User: The target is a TonB C-terminal domain-containing protein from Tenacibaculum piscium.

Target sequence: MKIIVSFAQVDEVPSFPSKQENADAFDDFNEKMTDHIDANLIYPSDATIHKLKGIVAVNFIIDINGDIKSIKASCENSAILEEESIRIITLLPKFIPGKHNGNKVNVFYSFQMDFH

Starting nanobody, numbered sequentially along the chain: EVQLVESGGGLVEAGGSLRLSCVASGLTLSKYNGAWFRQVPGQEREFVSHINRLSGRTYYADSVKGRFTISRDNAKNAMYLQMNELKPDDTAVYYCAADRGYFEPYDVPRYYKFWGQGTQVTVSS

Predicted complex (target, then binder):
């Protein structure tokens, strides 16, 4: 049975491979994740697609090898937004895994995109 | 250099109202999630309110819902907290905060990168 710790509670958060040595790990991860989402979100200018609204709840696990597992995206009214969110997560690099009590652990990460 | 500066705190009688202001420089506040937190000495910072950067949707702690309103004025690069029906339990230092992340939950101080210095609100009974 593998231990899963939330990103907010883990002792050492996972890191992007591009993290600079001096950067605060918590802030760097969230900043790079935000940059990744903003850079890869295909938000078409088509009027039909611009009418897509909702909160997409996204979660996944960064495992002890730094690999992403168990990607889930849910949006009550839009499979399109769910699919786009999953695609964006699949573009993420392999991470440096997190640690808790000195051991590599699985880390649960979640975020939401609130389209209006 | 990013700065968030709160103002509008003070002493007010229970049942009264105050409006807190948070003026930003070095960033365009409308491109950031905004939040208000408060802190009583010896306690952790407590979530008060959040406004989402993408949707403009607002969220409130249960203890202030219906009494407090978060808002923004993009022309002034400012965020506000209107506080009505104030109670002695609302006495605290109030901080504005900002971050552009997609994080969940939005009520955890650690997720916010930018913070003001705080403004004291004291509610007398």
């Amino acid at each position: 049975m593998k231990i899963i710790v939330s990103f907010a509670q883990v002792d050492e958060v996972p890191s992007f491979p591009s993290k600079q040595e001096n950067a605060d790990a918590f802030d760097d991860f969230n900043e790079k994740m935000t940059d990744h989402i903003d850079a890869n979100l295909i938000y078409p200018s088509d009027a039909t697609i611009h009418k897509l609204k909702g909160i997409v709840a996204v979660n996944f696990i960064i495992d002890i090898n730094g690999d992403i597992k168990s990607i889930k995206a849910s949006c009550e009214n839009s499979a399109i937004l769910e699919e786009e969110s999953i695609r964006i997560i699949t573009l993420l690099p392999k991470f440096i895994p997190g640690k808790h009590n000195g051991n590599k652990v699985n880390v649960f990460y979640s975020f939401q995109m609130d389209f209006h | 250099e990013v700065q968030l500066v709160e103002s509008g705190g003070g002493l007010v009688e229970a049942g009264g109202s105050l409006r807190l202001s948070c003026v930003a420089s070095g960033l365009t506040l409308s491109k950031y999630n905004g939040a208000w937190f408060r802190q009583v000495p010896g306690q952790e910072r407590e979530f008060v309110s959040h406004i989402n950067r993408l949707s403009g949707r607002t969220y409130y702690a249960d203890s202030v819902k219906g009494r407090f309103t978060i808002s923004r004025d993009n022309a002034k690069n400012a965020m506000y907290l209107q506080m009505n029906e104030l109670k002695p339990d609302d006495t605290a230092v109030y901080y504005c905060a900002a971050d552009r992340g997609y994080f969940e939950p939005y009520d955890v101080p650690r997720y916010y990168k930018f913070w003001g210095q705080g403004t004291q609100v004291t509610v007398s009974s």

Every structure and effect on binding here comes from computation, not measurement.

The first mutant changes the nanobody's Gly101 to Asp, in CDR3. How does it do?

Expert: It scores below the starting design. Gly101 only grazes the target's Thr34, and with Asp the complex cannot be modelled reliably. A carboxylate may be unwelcome beside this acidic target helix, or the loop may need glycine's flexibility.

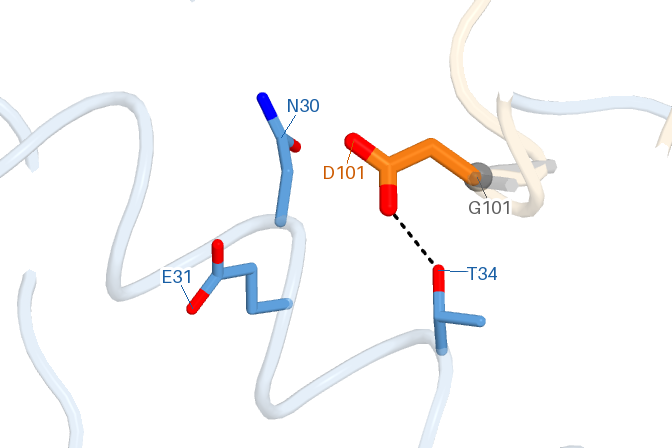
Gly101 to Asp near the target's Asn30, Glu31 and Thr34, with the old side chain gray, the new one orange and target residues blue. Only one of the repeated predictions is pictured each time, with dashes for its possible hydrogen bonds; the text follows the consensus of the predictions, so the two can differ.

User: What about Ser55 to Asn, in CDR2?

Expert: Predicted affinity is much lower than for the starting design. Ser55 hydrogen bonds to the target's Asp114 and rests against that residue and His116. Asn can also donate hydrogen bonds, but the mutant has no dependable predicted arrangement, so the longer side chain may not fit.

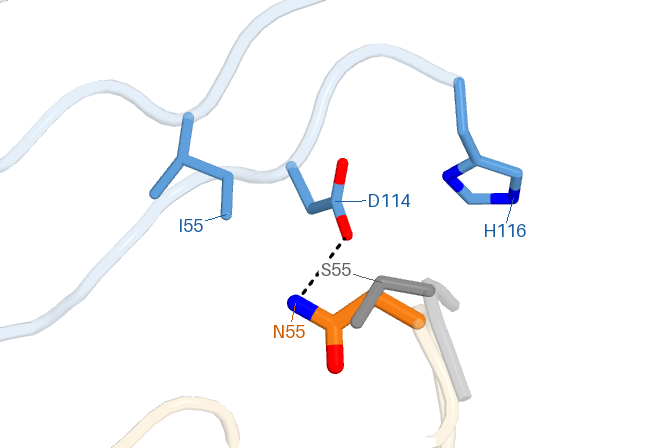
Ser55 to Asn, with the target's Ile55, Asp114 and His116.

User: How does Tyr111 to Ser, in CDR3, compare?

Expert: It is predicted to bind far more weakly than the start. The nanobody's Tyr111 lies against the target's Phe7, Phe26 and Asn30. Serine keeps a hydroxyl but probably cannot cover this largely aromatic patch, and the mutant's placement becomes uncertain.

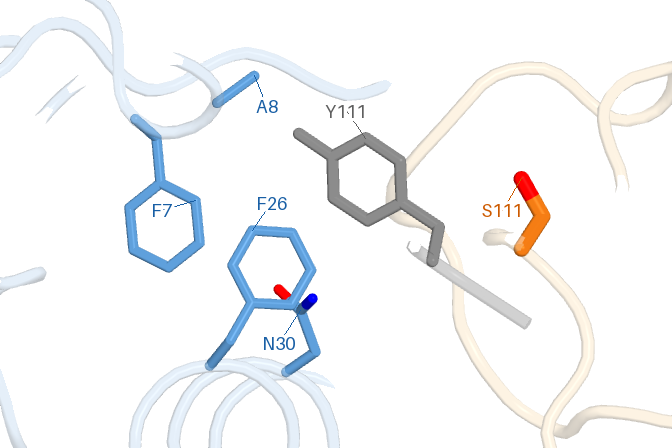
Tyr111 to Ser beside the target's Phe7, Ala8, Phe26 and Asn30.

User: And Ser55 to Ile?

Expert: That scores far below the starting design, which remains the best design so far. Ile cannot make serine's side-chain hydrogen bond to the target's Asp114, and it adds branched bulk. No trustworthy complex emerges, so crowding and lost polarity are both plausible causes.

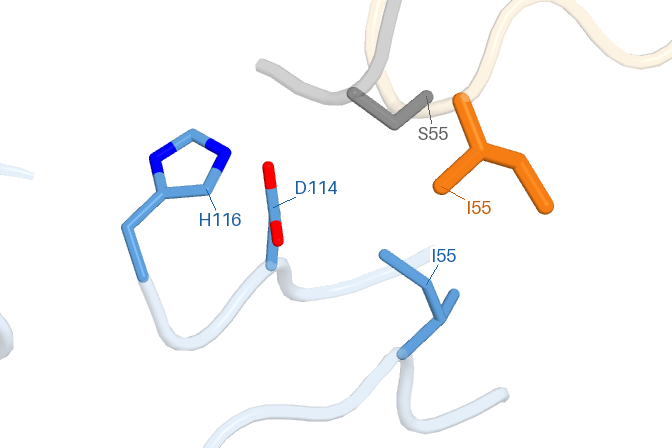
Ser55 to Ile, shown with Ile55, Asp114 and His116 of the target.

User: What does Pro105 to Glu do in CDR3?

Expert: This mutant is predicted to bind more tightly and becomes the best design so far. Neither Pro nor Glu keeps a lasting contact with the target, but other positions change. The nanobody's Leu54 now leans on the target's Asp114, and its Glu104 hydrogen bonds to the target's Ser110, while its Tyr111 loses touch with Asn30. Removing proline's rigid ring may let the loop settle differently, though the contacts don't establish the cause.

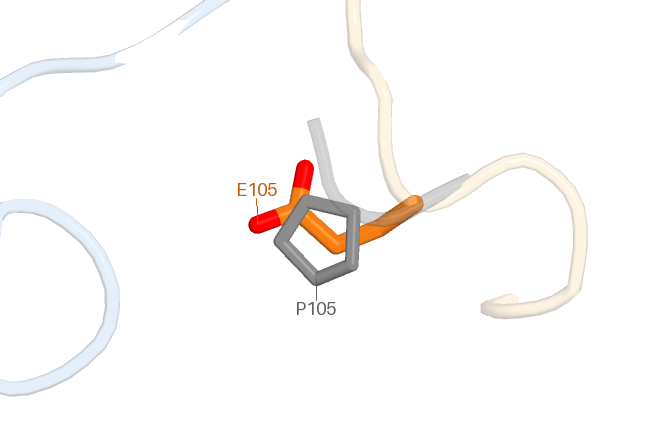
Pro105 to Glu, with no target residue close enough to be drawn.

User: With Glu105 carried forward, what happens with Gly101 to Asp?

Expert: It is far inferior by the score to the Glu105 design. Again a glycine that just brushes the target's Thr34 gives way to Asp, and the binding geometry is left unresolved. Seeing this in both backgrounds suggests that even a residue with little contact can be tightly constrained.

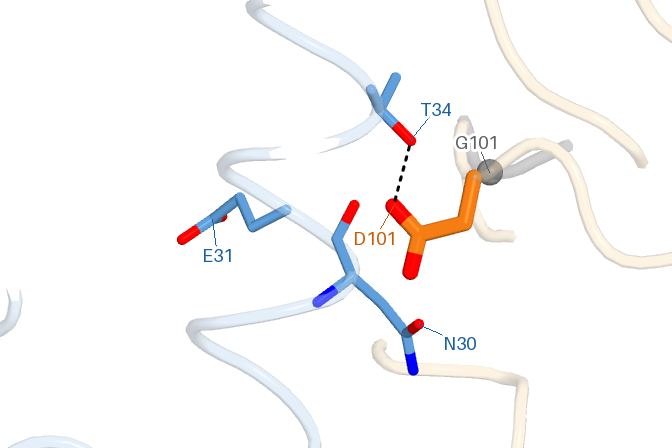
Gly101 to Asp in the Glu105 design, near the target's Asn30, Glu31 and Thr34.

User: Next is Tyr102 to Ser, also in CDR3.

Expert: Predicted affinity is far lower than for the best design so far. Tyr102 sits between the target's helix and strand, touching Thr34, Ile37, Asp38, Phe111 and Met113. It also hydrogen bonds to Asp38, and its backbone pairs with that of Gln112. Serine would leave most of this space empty, which may be why no convincing complex is predicted.

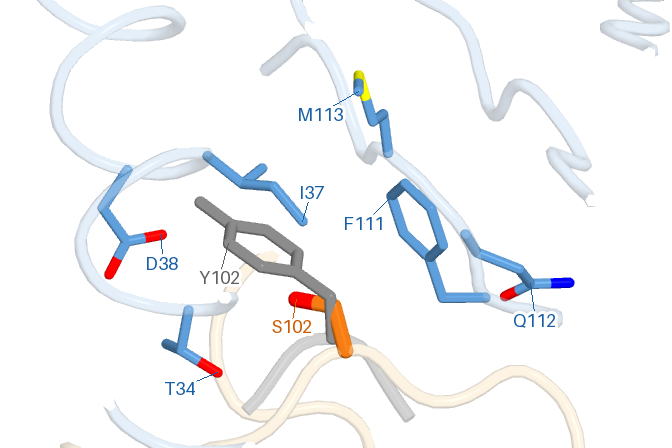
Tyr102 to Ser among the target's Thr34, Ile37, Asp38, Phe111, Gln112 and Met113.

User: How does Glu104 to Ile fare, in the same loop?

Expert: It scores above the Glu105 design, so the best design so far now carries both Ile104 and Glu105. Glu104 hydrogen bonds to the target's Ser110 and lies against Gln112. Ile gives up that bond but fits against Ser110, Phe111 and Gln112. Nonpolar coverage of this strand seems to be worth more, and removing a negative charge near an acidic target may also help.

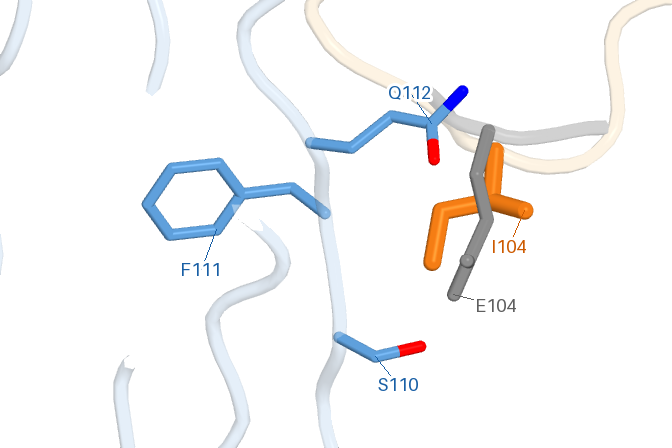
Glu104 to Ile against the target's Ser110, Phe111 and Gln112.

User: What is the result of Tyr102 to Arg?

Expert: The mutant is predicted to bind much worse than the Ile104 and Glu105 design. Arg could in principle pair with the target's Asp38, as tyrosine's hydroxyl does, but the prediction settles on no clear arrangement. A flexible, charged side chain is probably a poor replacement for a ring against Ile37, Phe111 and Met113.

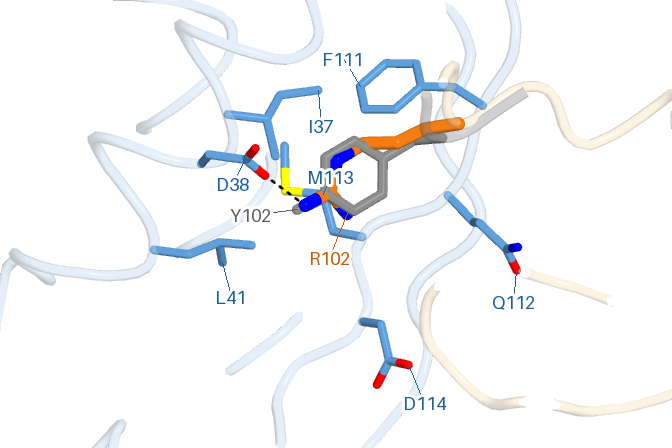
Tyr102 to Arg, with the target's Ile37, Asp38, Leu41 and Phe111 through Asp114.

User: Further along CDR3, what about Arg110 to Tyr?

Expert: It scores far below the best design so far. The nanobody's Arg110 forms salt bridges with the target's Asp24 and Asp27 and lies against Phe26. Tyr keeps the Phe26 contact but loses the bridges, which points to the positive charge as the important feature.

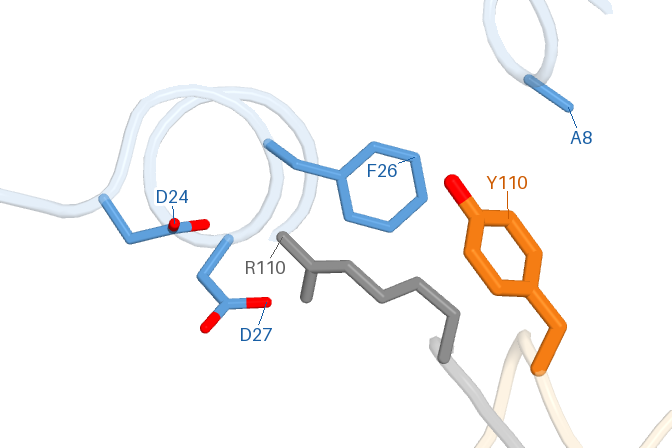
Arg110 to Tyr near the target's Ala8, Asp24, Phe26 and Asp27.

User: And Arg110 to Leu?

Expert: Predicted affinity is again much lower. Leu also reaches the target's Phe26 and offers nothing to Asp24 or Asp27. Whether aromatic or aliphatic, a neutral side chain apparently cannot make up for the lost charge pairing.

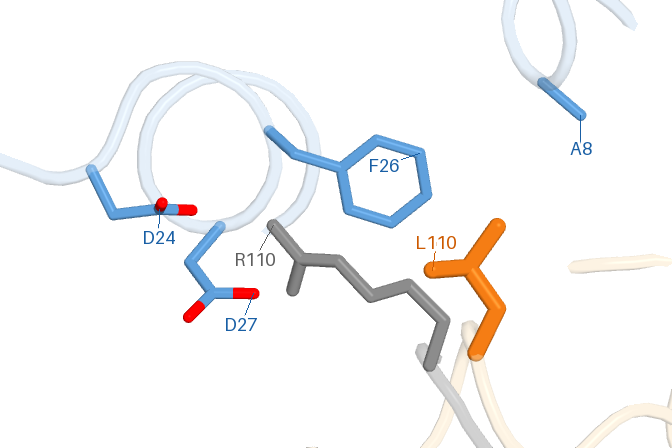
Arg110 to Leu, with Ala8, Asp24, Phe26 and Asp27 of the target.

User: What does Arg110 to Asp give?

Expert: A mutant predicted to bind far more weakly than the best design so far. Asp holds no persistent contact with the target, so the Phe26 contact goes along with the salt bridges. It is short, and the target's Asp24 and Asp27 would be expected to repel it.

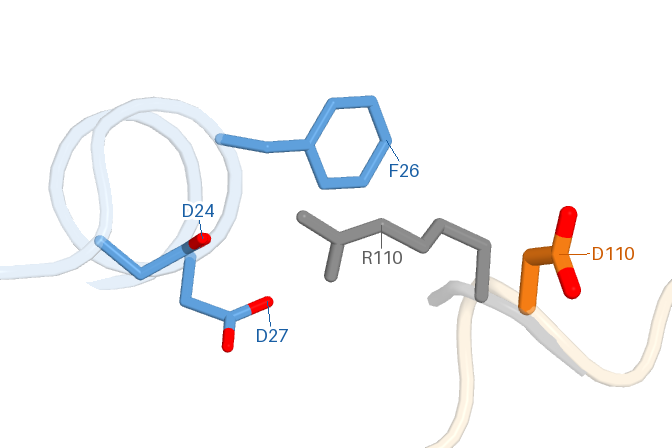
Arg110 to Asp beside the target's Asp24, Phe26 and Asp27.

User: In CDR2, how does Leu54 to Ile compare?

Expert: It scores about level with the best design so far, and Leu54 stays. Leu rests on the target's Asp114, whereas Ile only skims Asp114 and Phe115. The looser contact makes little difference, suggesting that the exact shape of this nonpolar side chain is not critical.

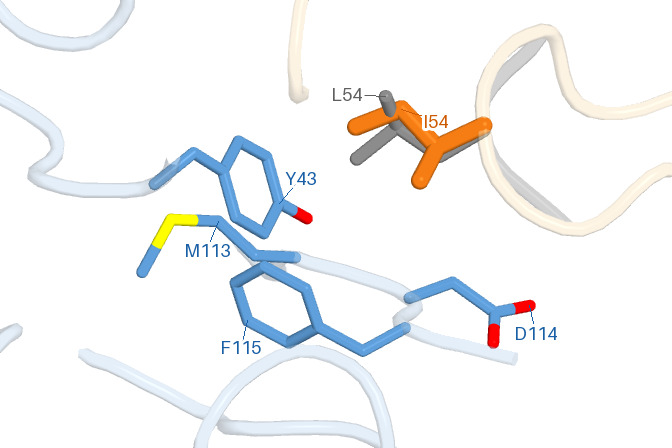
Leu54 to Ile near the target's Tyr43, Met113, Asp114 and Phe115.

User: What happens with Tyr102 to Asp?

Expert: By the score, it is far inferior to the best design so far, and its position on the target is uncertain. The substitution removes the ring that meets the target's Ile37, Phe111 and Met113. It also replaces a hydrogen bond donor to Asp38 with a like charge, probably adding repulsion to the lost packing.

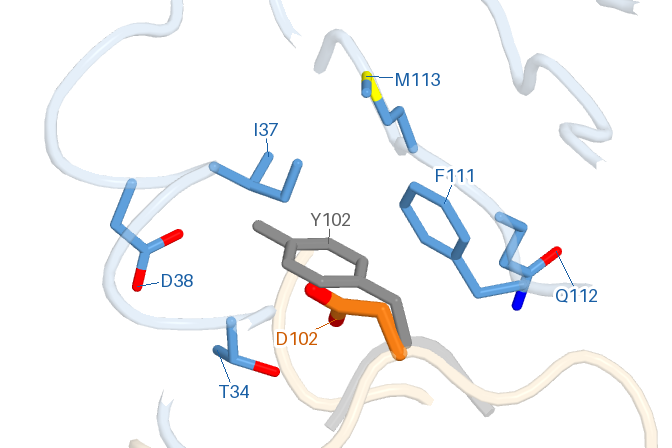
Tyr102 to Asp amid the target's Thr34, Ile37, Asp38, Phe111, Gln112 and Met113.

User: And Ser55 to Asp?

Expert: Predicted binding is much worse. In the best design so far, Ser55 hydrogen bonds to the target's Asp114 through both side chain and backbone, and touches His116. The Asp mutant yields no reliable model. Repulsion from Asp114 may contribute, but neutral Asn and Ile also score poorly, so the shared problem is more likely added size or the missing hydroxyl.

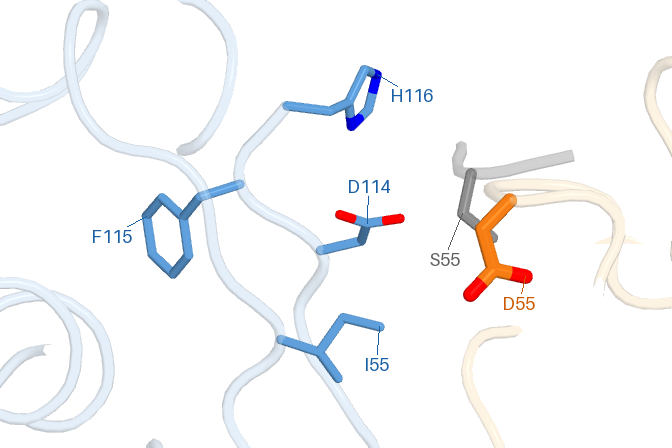
Ser55 to Asp, with the target's Ile55, Asp114, Phe115 and His116.

User: How does Tyr111 to Leu do?

Expert: It scores far below the best design so far. Tyr111 by now rests only on the target's Phe26, and Leu keeps that contact. However, the neighboring nanobody residue Arg110 loses its salt bridges to Asp24 and Asp27. The tyrosine may help position that arginine, a job that a smaller side chain would do poorly.

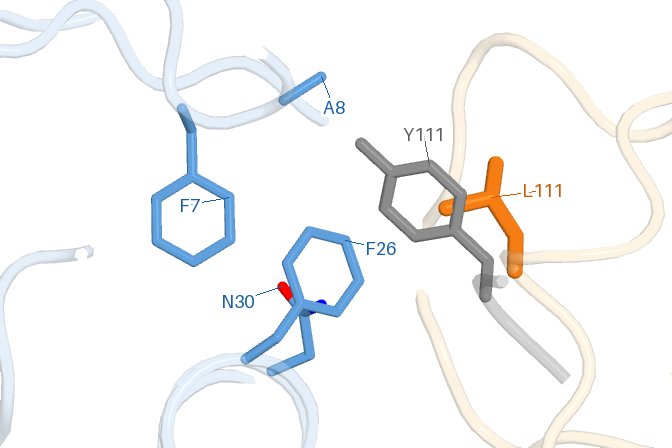
Tyr111 to Leu near the target's Phe7, Ala8, Phe26 and Asn30.

User: What about Arg110 to Glu?

Expert: This mutant is predicted to bind much more weakly. Although longer than Asp, Glu also keeps no stable hold on the target, losing arginine's contacts with Asp24, Asp27 and Phe26. Every replacement tried here lacks the positive charge, which is the likeliest common explanation.

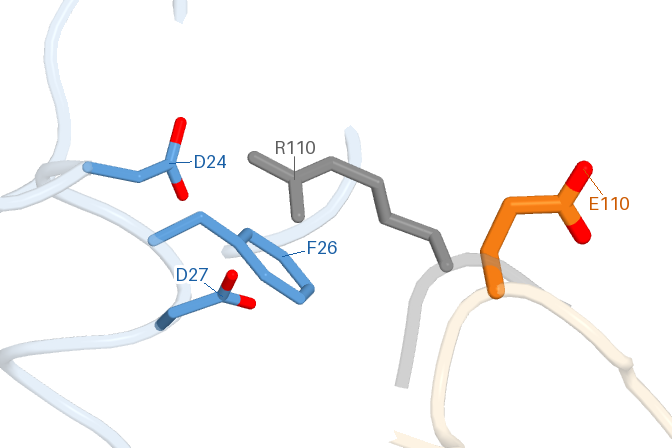
Arg110 to Glu, shown with the target's Asp24, Phe26 and Asp27.

User: What is the effect of Tyr102 to Phe?

Expert: Predicted affinity is lower than for the best design so far, though the drop is smaller than with Ser, Arg or Asp. Phe preserves the packing against the target's Thr34, Ile37, Asp38, Phe111 and Met113, and the backbone bond with Gln112. Only the hydrogen bond to Asp38 disappears. The ring thus appears to do much of the work, with the hydroxyl adding to it.

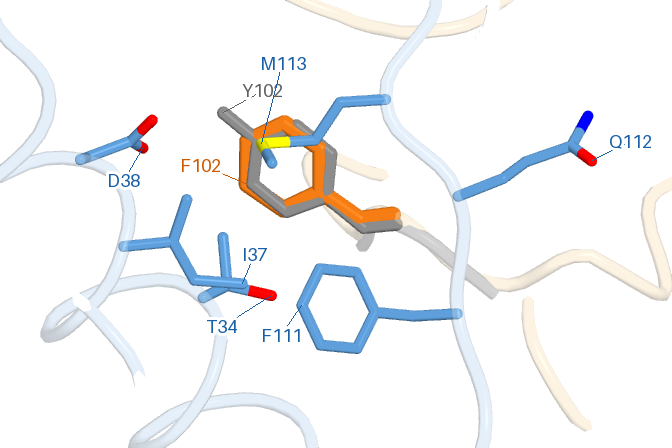
Tyr102 to Phe among the target's Thr34, Ile37, Asp38, Phe111, Gln112 and Met113.

User: Which design comes out best overall?

Expert: The one combining Pro105 to Glu with Glu104 to Ile. It scores far above the starting nanobody, and its interface is predicted with moderate confidence.

Final sequence: EVQLVESGGGLVEAGGSLRLSCVASGLTLSKYNGAWFRQVPGQEREFVSHINRLSGRTYYADSVKGRFTISRDNAKNAMYLQMNELKPDDTAVYYCAADRGYFIEYDVPRYYKFWGQGTQVTVSS

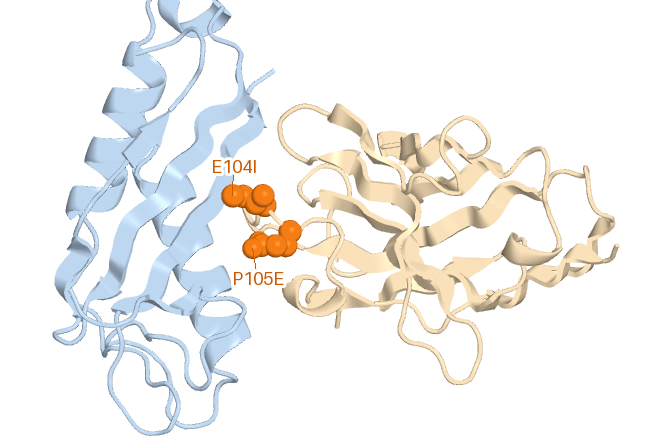
The final complex, with the target pale blue, the nanobody pale orange and the side chains that differ from the start as orange spheres.

User: So what does this target want from a binder?

Expert: The predictions favor an aromatic anchor surrounded by partners for the target's acidic residues. The anchor is the nanobody's Tyr102, with its ring between helix and strand and its hydroxyl on the target's Asp38. Nanobody position 110 favors Arg, to bridge the target's Asp24 and Asp27, with Tyr111 beside it on Phe26. Position 55 favors the small hydroxyl side chain of Ser against the target's Asp114.

The modelled interface also pairs the nanobody's Arg53 with Asp38, Arg57 with Asp114, Arg100 with Asp35 and Asp38, and Lys113 with Glu31, though no substitution tests these. At nanobody position 104, nonpolar Ile is preferred to Glu along the target's strand. Glu is preferred to Pro at 105, apparently indirectly, and 54 accepts Leu or Ile.

The predictions argue against acidic side chains at nanobody positions 55, 101, 102 and 110. They also disfavor enlarging Ser55, giving up the ring at 102 or 111, and trading the charge of Arg110 for packing alone.